# A minibinder at the surface of L-rhamnose mutarotase

Our target was L-rhamnose mutarotase from Actinomycetes: MQRVCFQLQVRPERLEEYTARHRAVWPEMLQALKRSGWRNYSLFLRGDGLLIGYMEVDSIAAAQAAMDAEPINAAWQEQMGEFFIDLEGARPDTGFLQLHEVFHLEDQLATVERSAAQTPQNHPTPQNHQTPQN

Our starting design was a minibinder of 91 residues: QRAAVRRVAEALGEAVTERQALHGFFRVLDEHEVDQNSPLASAMRLQLKEFIARARERERRYGEPSEEAIRAASRPFGREFLAKLLAFEEQ

Predicted structure:
Amino acid sequence: MQRVCFQLQVRPERLEEYTARHRAVWPEMLQALKRSGWRNYSLFLRGDGLLIGYMEVDSIAAAQAAMDAEPINAAWQEQMGEFFIDLEGARPDTGFLQLHEVFHLEDQLATVERSAAQTPQNHPTPQNHQTPQN
Amino acid sequence: QRAAVRRVAEALGEAVTERQALHGFFRVLDEHEVDQNSPLASAMRLQLKEFIARARERERRYGEPSEEAIRAASRPFGREFLAKLLAFEEQ
């Protein structure tokens, strides 16, 4: 499983329309995203047009290839491309800037838990008077 | 709504590239103010999906076709689109 975070820049004068287009994404597009393995997918928009996307996939290359094979995605990306600055003609779903992950809590917790599981634990020694032992 | 269906059918029947079909499709929907979440829009997008899928399969199987071969495939699809979507509208 791979966590992917990316950014795009929405044209500031088109923010309200961009937001409106995402209030009810086409059912066909929602199903295409699901089939292509885009899980836990969210988009976050800052007031000046910075768009942050987050999703979880098995492989970003495989997920993008699967989405490219979906004909409805061609239709969706044709519509969405006009909203973005600095794509240089690329589609938004392949032209975004990926950000580097620097921290994930559950990964570090799992590492800590594996280390704790490999350390022998002292068992409490029963005492007739219920006094803890050191 | 019938006017939008006829105009989309024309655009698809005359398209010679995938991009031309996509551009023509959405230009017509915008011009006629078709609600993208309406049942009509959904029905039209399903046909657009089929149009694209058939074109991609022909290219995969036979290589890049001539413009005349594309038109020969697109025109019947445009007529099929029109018949299906006008029947949809009458329900």
């Amino acid at each position: 499983m791979q966590r992917v975070c990316f950014q795009l820049q929405v044209r500031p004068e088109r923010l309200e329309e961009y937001t409106a287009r995402h209030r009810a994404v086409w059912p066909e597009m929602l199903q295409a995203l699901k089939r292509s393995g885009w899980r836990n997918y969210s988009l976050f928009l800052r007031g000046d047009g910075l768009l942050i996307g987050y999703m979880e996939v098995d492989s970003i290359a495989a997920a993008q290839a699967a989405m490219d094979a979906e004909p409805i995605n061609a239709a969706w990306q044709e519509q969405m491309g006009e909203f973005f600055i600095d794509l240089e003609g690329a589609r938004p779903d392949t032209g975004f800037l990926q950000l580097h992950e620097v921290f994930h809590l559950e990964d570090q917790l799992a590492t800590v838990e594996r280390s704790a599981a490999q350390t022998p634990q002292n068992h409490p020694t029963p005492q007739n008077h219920q006094t803890p032992q050191n | 709504q019938r006017a939008a269906v006829r105009r989309v059918a024309e655009a698809l029947g005359e398209a010679v590239t995938e991009r031309q079909a996509l551009h023509g499709f959405f230009r017509v929907l915008d011009e006629h103010e078709v609600d993208q979440n309406s049942p009509l829009a959904s029905a039209m997008r399903l046909q657009l999906k089929e149009f694209i899928a058939r074109a991609r399969e022909r290219e995969r199987r036979y290589g890049e076709p001539s413009e005349e071969a594309i038109r020969a495939a697109s025109r019947p699809f445009g007529r099929e689109f029109l018949a299906k979507l006008l029947a949809f509208e009458e329900q």

The site brought together two stretches of the target. One ran from Arg21 to Glu28, with Trp26 in a loop. The other, mostly helical, ran from Asp68 to Gln79 and offered the nonpolar Pro71, Ile72, Ala74 and Ala75 beside the acidic Glu78. The binder faced them with its second and third helices and the loop between them.

All the structures and binding outcomes here came from computational prediction, with nothing measured. Each candidate was made from the best design so far, the baseline, and its mutation was carried forward only if it ranked higher.

## The second helix and the connecting loop

We began with R19E, and predicted affinity fell. In the baseline, Arg19 on the binder's second helix only grazed the target's Glu78. The candidate could not be placed with confidence, but an acid next to that acid probably turned a mild attraction into repulsion.

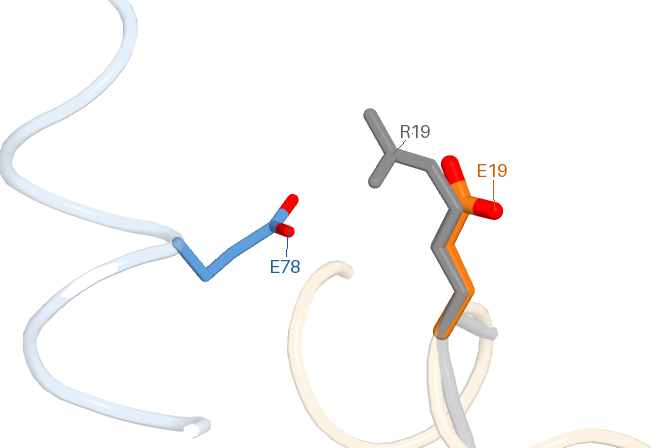
R19E laid onto the baseline pose near target Glu78, with the old side chain gray, the new one orange and target residues blue. Each close-up shows one of several predicted models, with close polar atoms joined by dashes; the description keeps to bonds found in a majority of the models.

With Q36Y, predicted affinity fell sharply. Gln36, in the binder's loop, had hydrogen-bonded to the target's Trp26 and Gln79. No reliable pose emerged for tyrosine, whose rigid ring may have been unable to reproduce the bonds of a flexible amide.

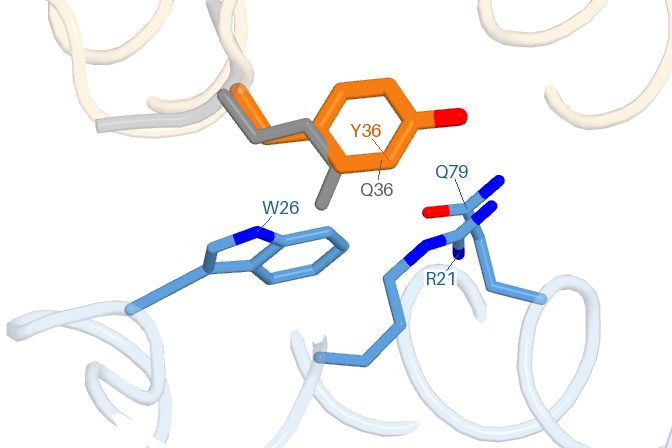
Q36Y overlaid on the baseline pose, with target Arg21, Trp26 and Gln79.

Next door, N37Y brought a steep fall in predicted affinity. The binder's Asn37 had rested lightly against the target's Ala24 and Trp26. A large ring may have crowded this meeting of loops, though the candidate's placement was uncertain.

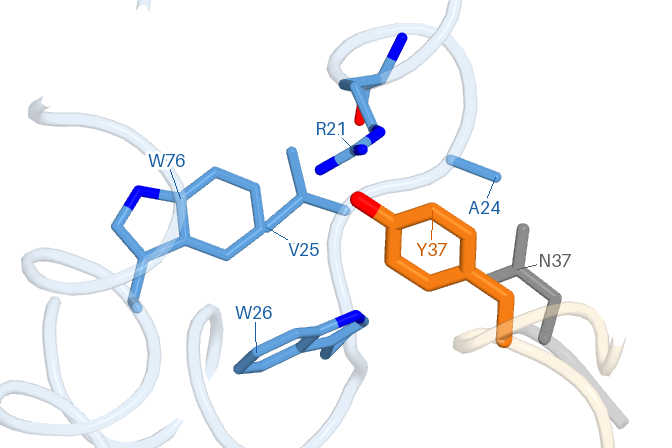
N37Y on the baseline pose, among target Arg21, Ala24, Val25, Trp26 and Trp76.

## Along the third helix

Predicted affinity fell a long way with R56H. The binder's Arg56 had reached from the third helix to hydrogen-bond with the backbone of the target's Asp68. Histidine gave no trustworthy pose, and it was plausibly too short to span that gap.

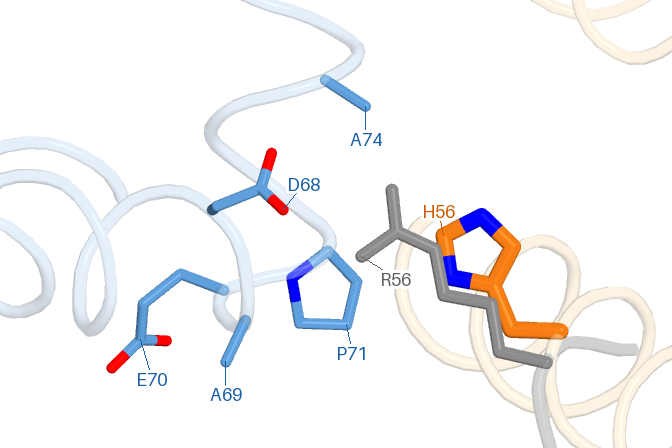
R56H beside target Asp68, Ala69, Glu70, Pro71 and Ala74.

R45L sent predicted affinity far down. The binder's Arg45 had lain against the target's Trp26 and Ile72 while forming a salt bridge with Glu28. Arginine can do both because its charged tip sits on a hydrocarbon stem. Leucine offered only hydrocarbon, a likely reason for the fall, although its own contacts remained unresolved.

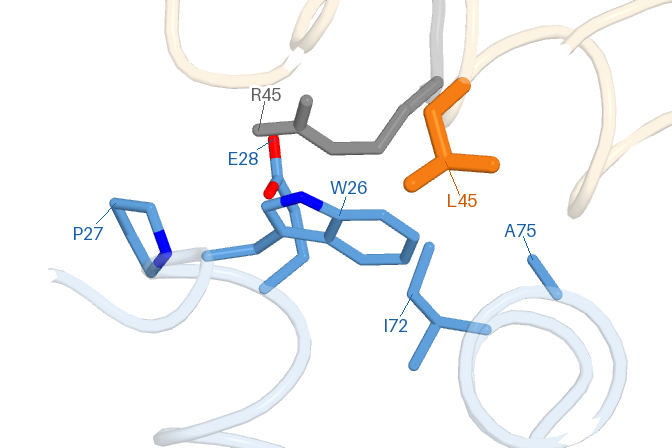
R45L set on the baseline pose, with target Trp26, Pro27, Glu28, Ile72 and Ala75.

Back at binder position 56, R56N lowered predicted affinity, though less severely than histidine had. Asparagine can donate a hydrogen bond, yet it produced no dependable pose. Both replacements suggested that bonding to the backbone of the target's Asp68 took reach as well as a donor.

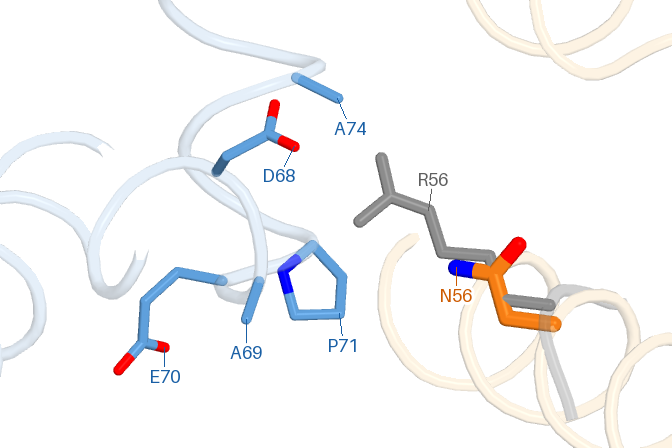
R56N on the baseline pose, near target Asp68, Ala69, Glu70, Pro71 and Ala74.

The next candidate carried I52A, and its predicted affinity fell. The binder's Ile52 had nestled against the ring of the target's Pro71. The new pose was uncertain, but alanine's lone methyl group would be expected to leave much of that ring uncovered.

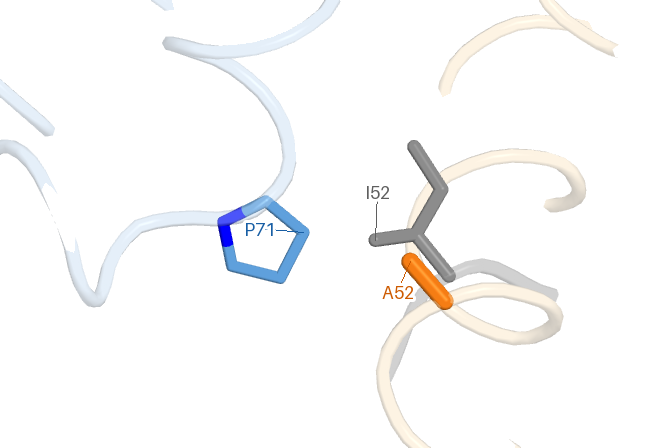
I52A superimposed on the baseline pose, opposite target Pro71.

For R45H, the fall in predicted affinity was large, and no convincing complex appeared. Histidine is short and mostly uncharged, so it probably could not replace arginine's salt bridge to the target's Glu28. Like leucine, it may also have fitted poorly over the target's Trp26 and Ile72.

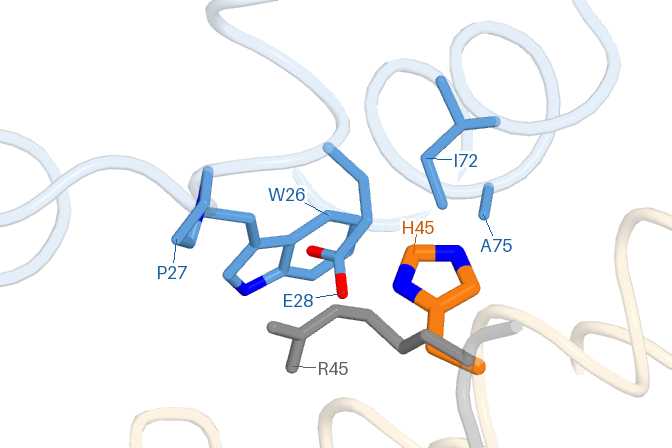
R45H on the baseline pose, facing target Trp26, Pro27, Glu28, Ile72 and Ala75.

I52P cut predicted affinity drastically. Proline lacks the backbone amide hydrogen that a helix relies on. Beyond giving up isoleucine's fit against the target's Pro71, it may have bent the binder's third helix, though there was no firm pose to confirm this.

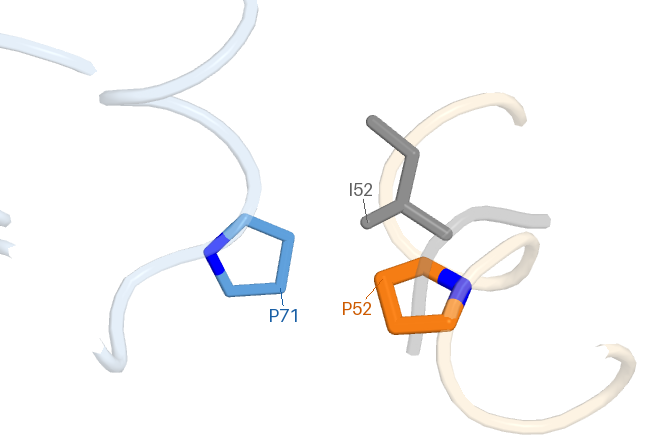
I52P laid over the baseline pose, next to target Pro71.

## Facing the target's helix, from Pro71 to Glu78

With H23V, on the binder's second helix, predicted affinity fell heavily. His23 had only brushed the target's Glu78, and the valine candidate could not be reliably positioned. So faint a contact did not explain so large a loss.

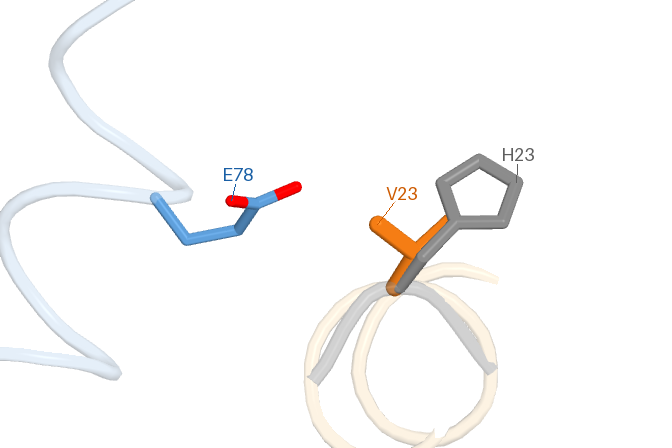
H23V placed on the baseline pose, near target Glu78.

Predicted affinity also fell with I52E. The mutation put a charge where the binder's isoleucine had met the target's Pro71, and it left the pose in doubt. Taken with alanine and proline, it suggested that this position needed nonpolar bulk on an intact helix. The starting design was still the baseline.

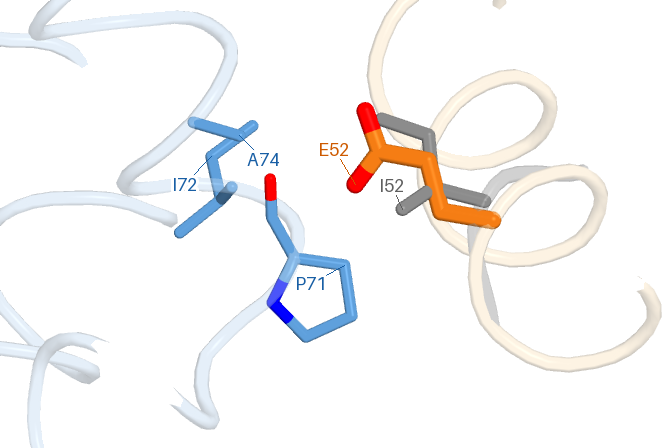
I52E on the baseline pose, with target Pro71, Ile72 and Ala74.

With L22I, predicted affinity rose sharply, and this candidate became the baseline. On the binder's second helix, isoleucine sat against the target's Ala74, Ala75 and Glu78, just as leucine had. Elsewhere, the binder's Arg19 now settled against the target's Glu78, and its Leu46 against the target's Glu28. Isoleucine branches closer to the backbone, and that shape may have suited the shallow alanine surface and let both helices seat more closely.

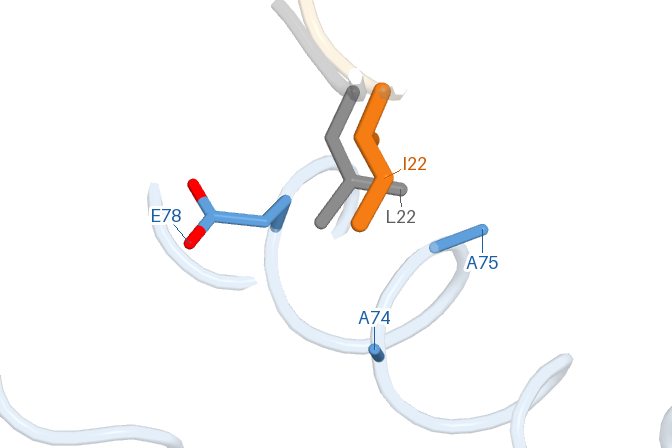
L22I against target Ala74, Ala75 and Glu78.

## The polar contacts at Trp26, Glu78 and Gln79 of the target

On the baseline carrying Ile22, Q36A lowered predicted affinity. The hydrogen bonds from the binder's Gln36 to the target's Trp26 and Gln79 disappeared, leaving alanine in glancing contact with Trp26. Those bonds had probably helped anchor the binder's loop.

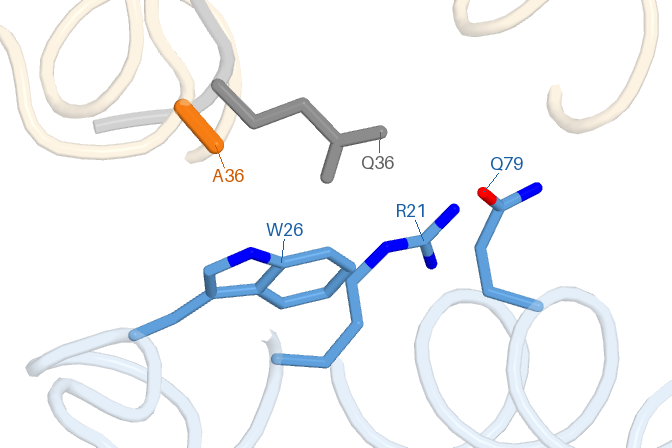
Q36A with target Arg21, Trp26 and Gln79.

A steep fall in predicted affinity followed H23Y. In this baseline, the binder's His23 both leaned on the target's Glu78 and hydrogen-bonded to it. Tyrosine yielded no credible pose. Its longer ring may have misplaced the polar group, whereas valine had offered none.

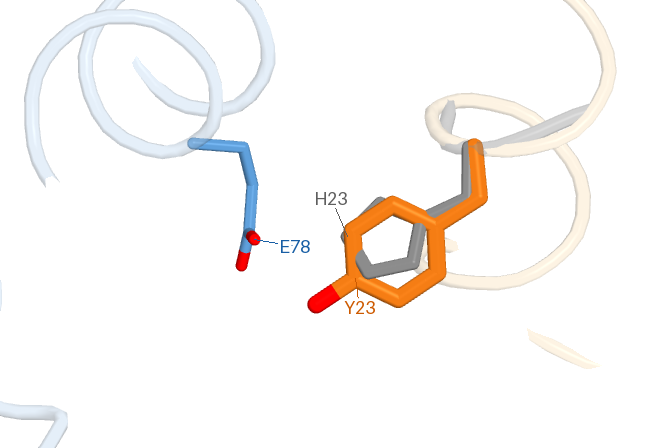
H23Y overlaid on the baseline pose, beside target Glu78.

Q36Y came up again, now alongside Ile22, and predicted affinity again fell far. This time the contacts could be read: tyrosine lay against the target's Arg21 and kept a hydrogen bond to Gln79, but lost the one to Trp26. Alanine had lost that bond too, at less cost, so the ring's bulk may have added a penalty of its own.

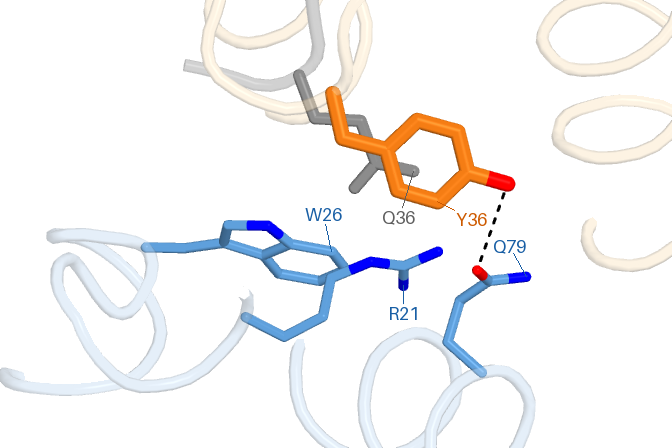
Q36Y among target Arg21, Trp26 and Gln79.

H23R raised predicted affinity, and Arg23 joined Ile22 in the baseline. Arginine stayed against the target's Glu78 and replaced histidine's hydrogen bond with a salt bridge. A flexible, positive side chain apparently suited this acid better than histidine, valine or tyrosine. The rise came despite the loss of a hydrogen bond between the binder's Ser42 and the target's Glu28.

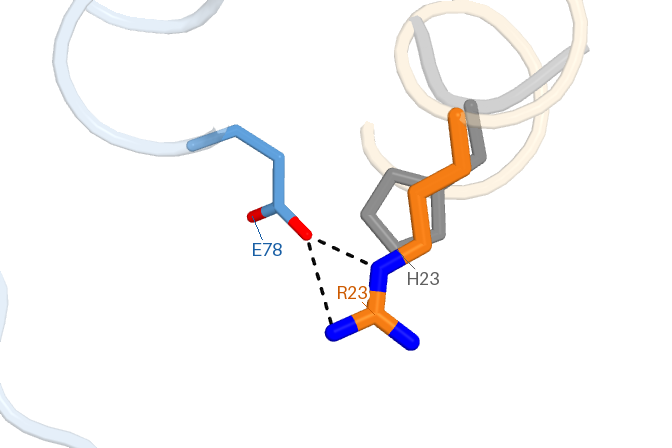
H23R next to target Glu78.

## Around the target's Ala24 and Glu28

Predicted affinity fell steeply with N37V. Valine pressed on the target's Ala24, where the binder's Asn37 had only skimmed Ala24 and Trp26. The binder's Ser42 regained its hydrogen bond to the target's Glu28, while its Arg45 stopped packing against that residue. Since tyrosine had also fared badly here, asparagine may have mattered for the loop's shape, as it readily adopts backbone angles that most residues avoid.

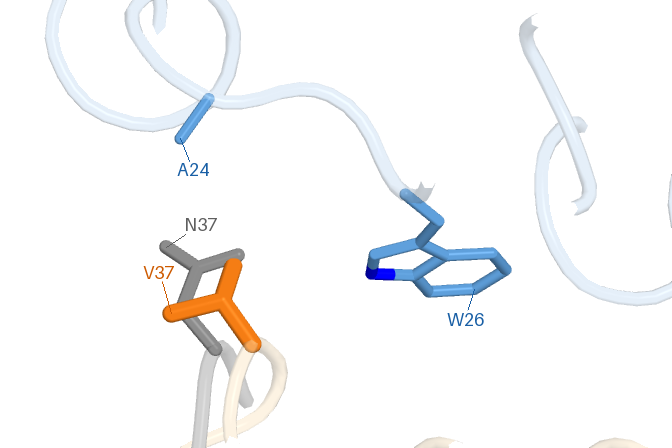
N37V with target Ala24 and Trp26.

With K49I, predicted affinity rose, and the mutation was kept. Lys49, on the binder's third helix, had lain against the target's Pro71 and Ile72. Isoleucine held those contacts and also reached the target's Glu28, whose hydrogen bond with the binder's Ser42 returned. It plausibly covered the nonpolar patch without the cost of partly burying a charge.

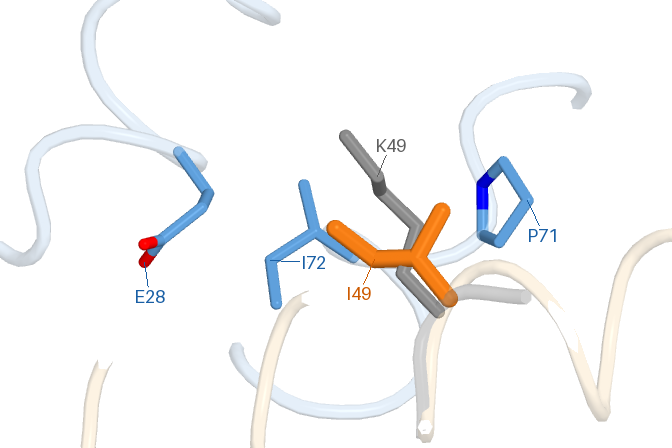
K49I against target Glu28, Pro71 and Ile72.

## The whole interface

The best design overall carried L22I+H23R+K49I. It had a confidently modelled interface and a predicted affinity far above that of the start.

Its sequence was: QRAAVRRVAEALGEAVTERQAIRGFFRVLDEHEVDQNSPLASAMRLQLIEFIARARERERRYGEPSEEAIRAASRPFGREFLAKLLAFEEQ

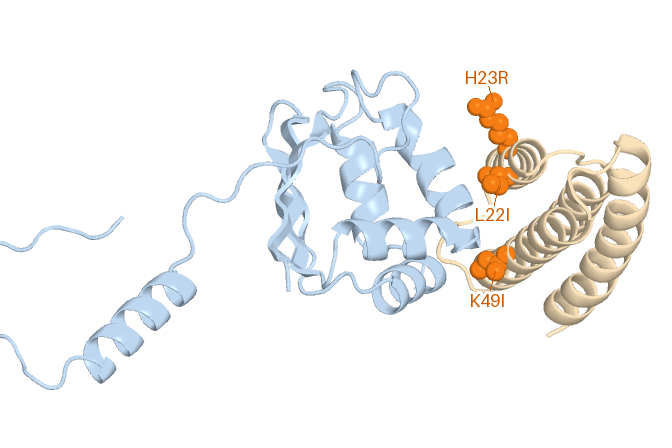
The whole final complex, with the target pale blue, the binder pale orange and the side chains of L22I+H23R+K49I as orange spheres.

So what did this target want from a binder? Over the target's nonpolar surface, the predictions favored branched hydrophobic side chains: the binder's Ile22 on Ala74 and Ala75, Ile49 on Pro71 and Ile72, and Ile52 on Pro71. The binder's Phe26 lay against the target's Trp26, Ala75 and Gln79, though it was never varied.

Around that patch, they favored long, positive side chains. The binder's Arg19 and Arg23 formed salt bridges with the target's Glu78, its Arg45 paired with the target's Glu28 while covering Trp26 and Ile72, and its Arg56 reached the target's backbone at Asp68. In the binder's loop they favored amides, with Gln36 bonding to the target's Trp26 and Gln79, and Asn37 perhaps shaping the turn.

The changes to avoid, by these predictions, were an acid at binder position 19 or 52, shorter replacements for Arg45 or Arg56, alanine or proline at 52, alanine or tyrosine at 36, and valine or tyrosine at 23 or 37. Even where a residue scarcely met the target, changing it could cost a great deal of predicted affinity.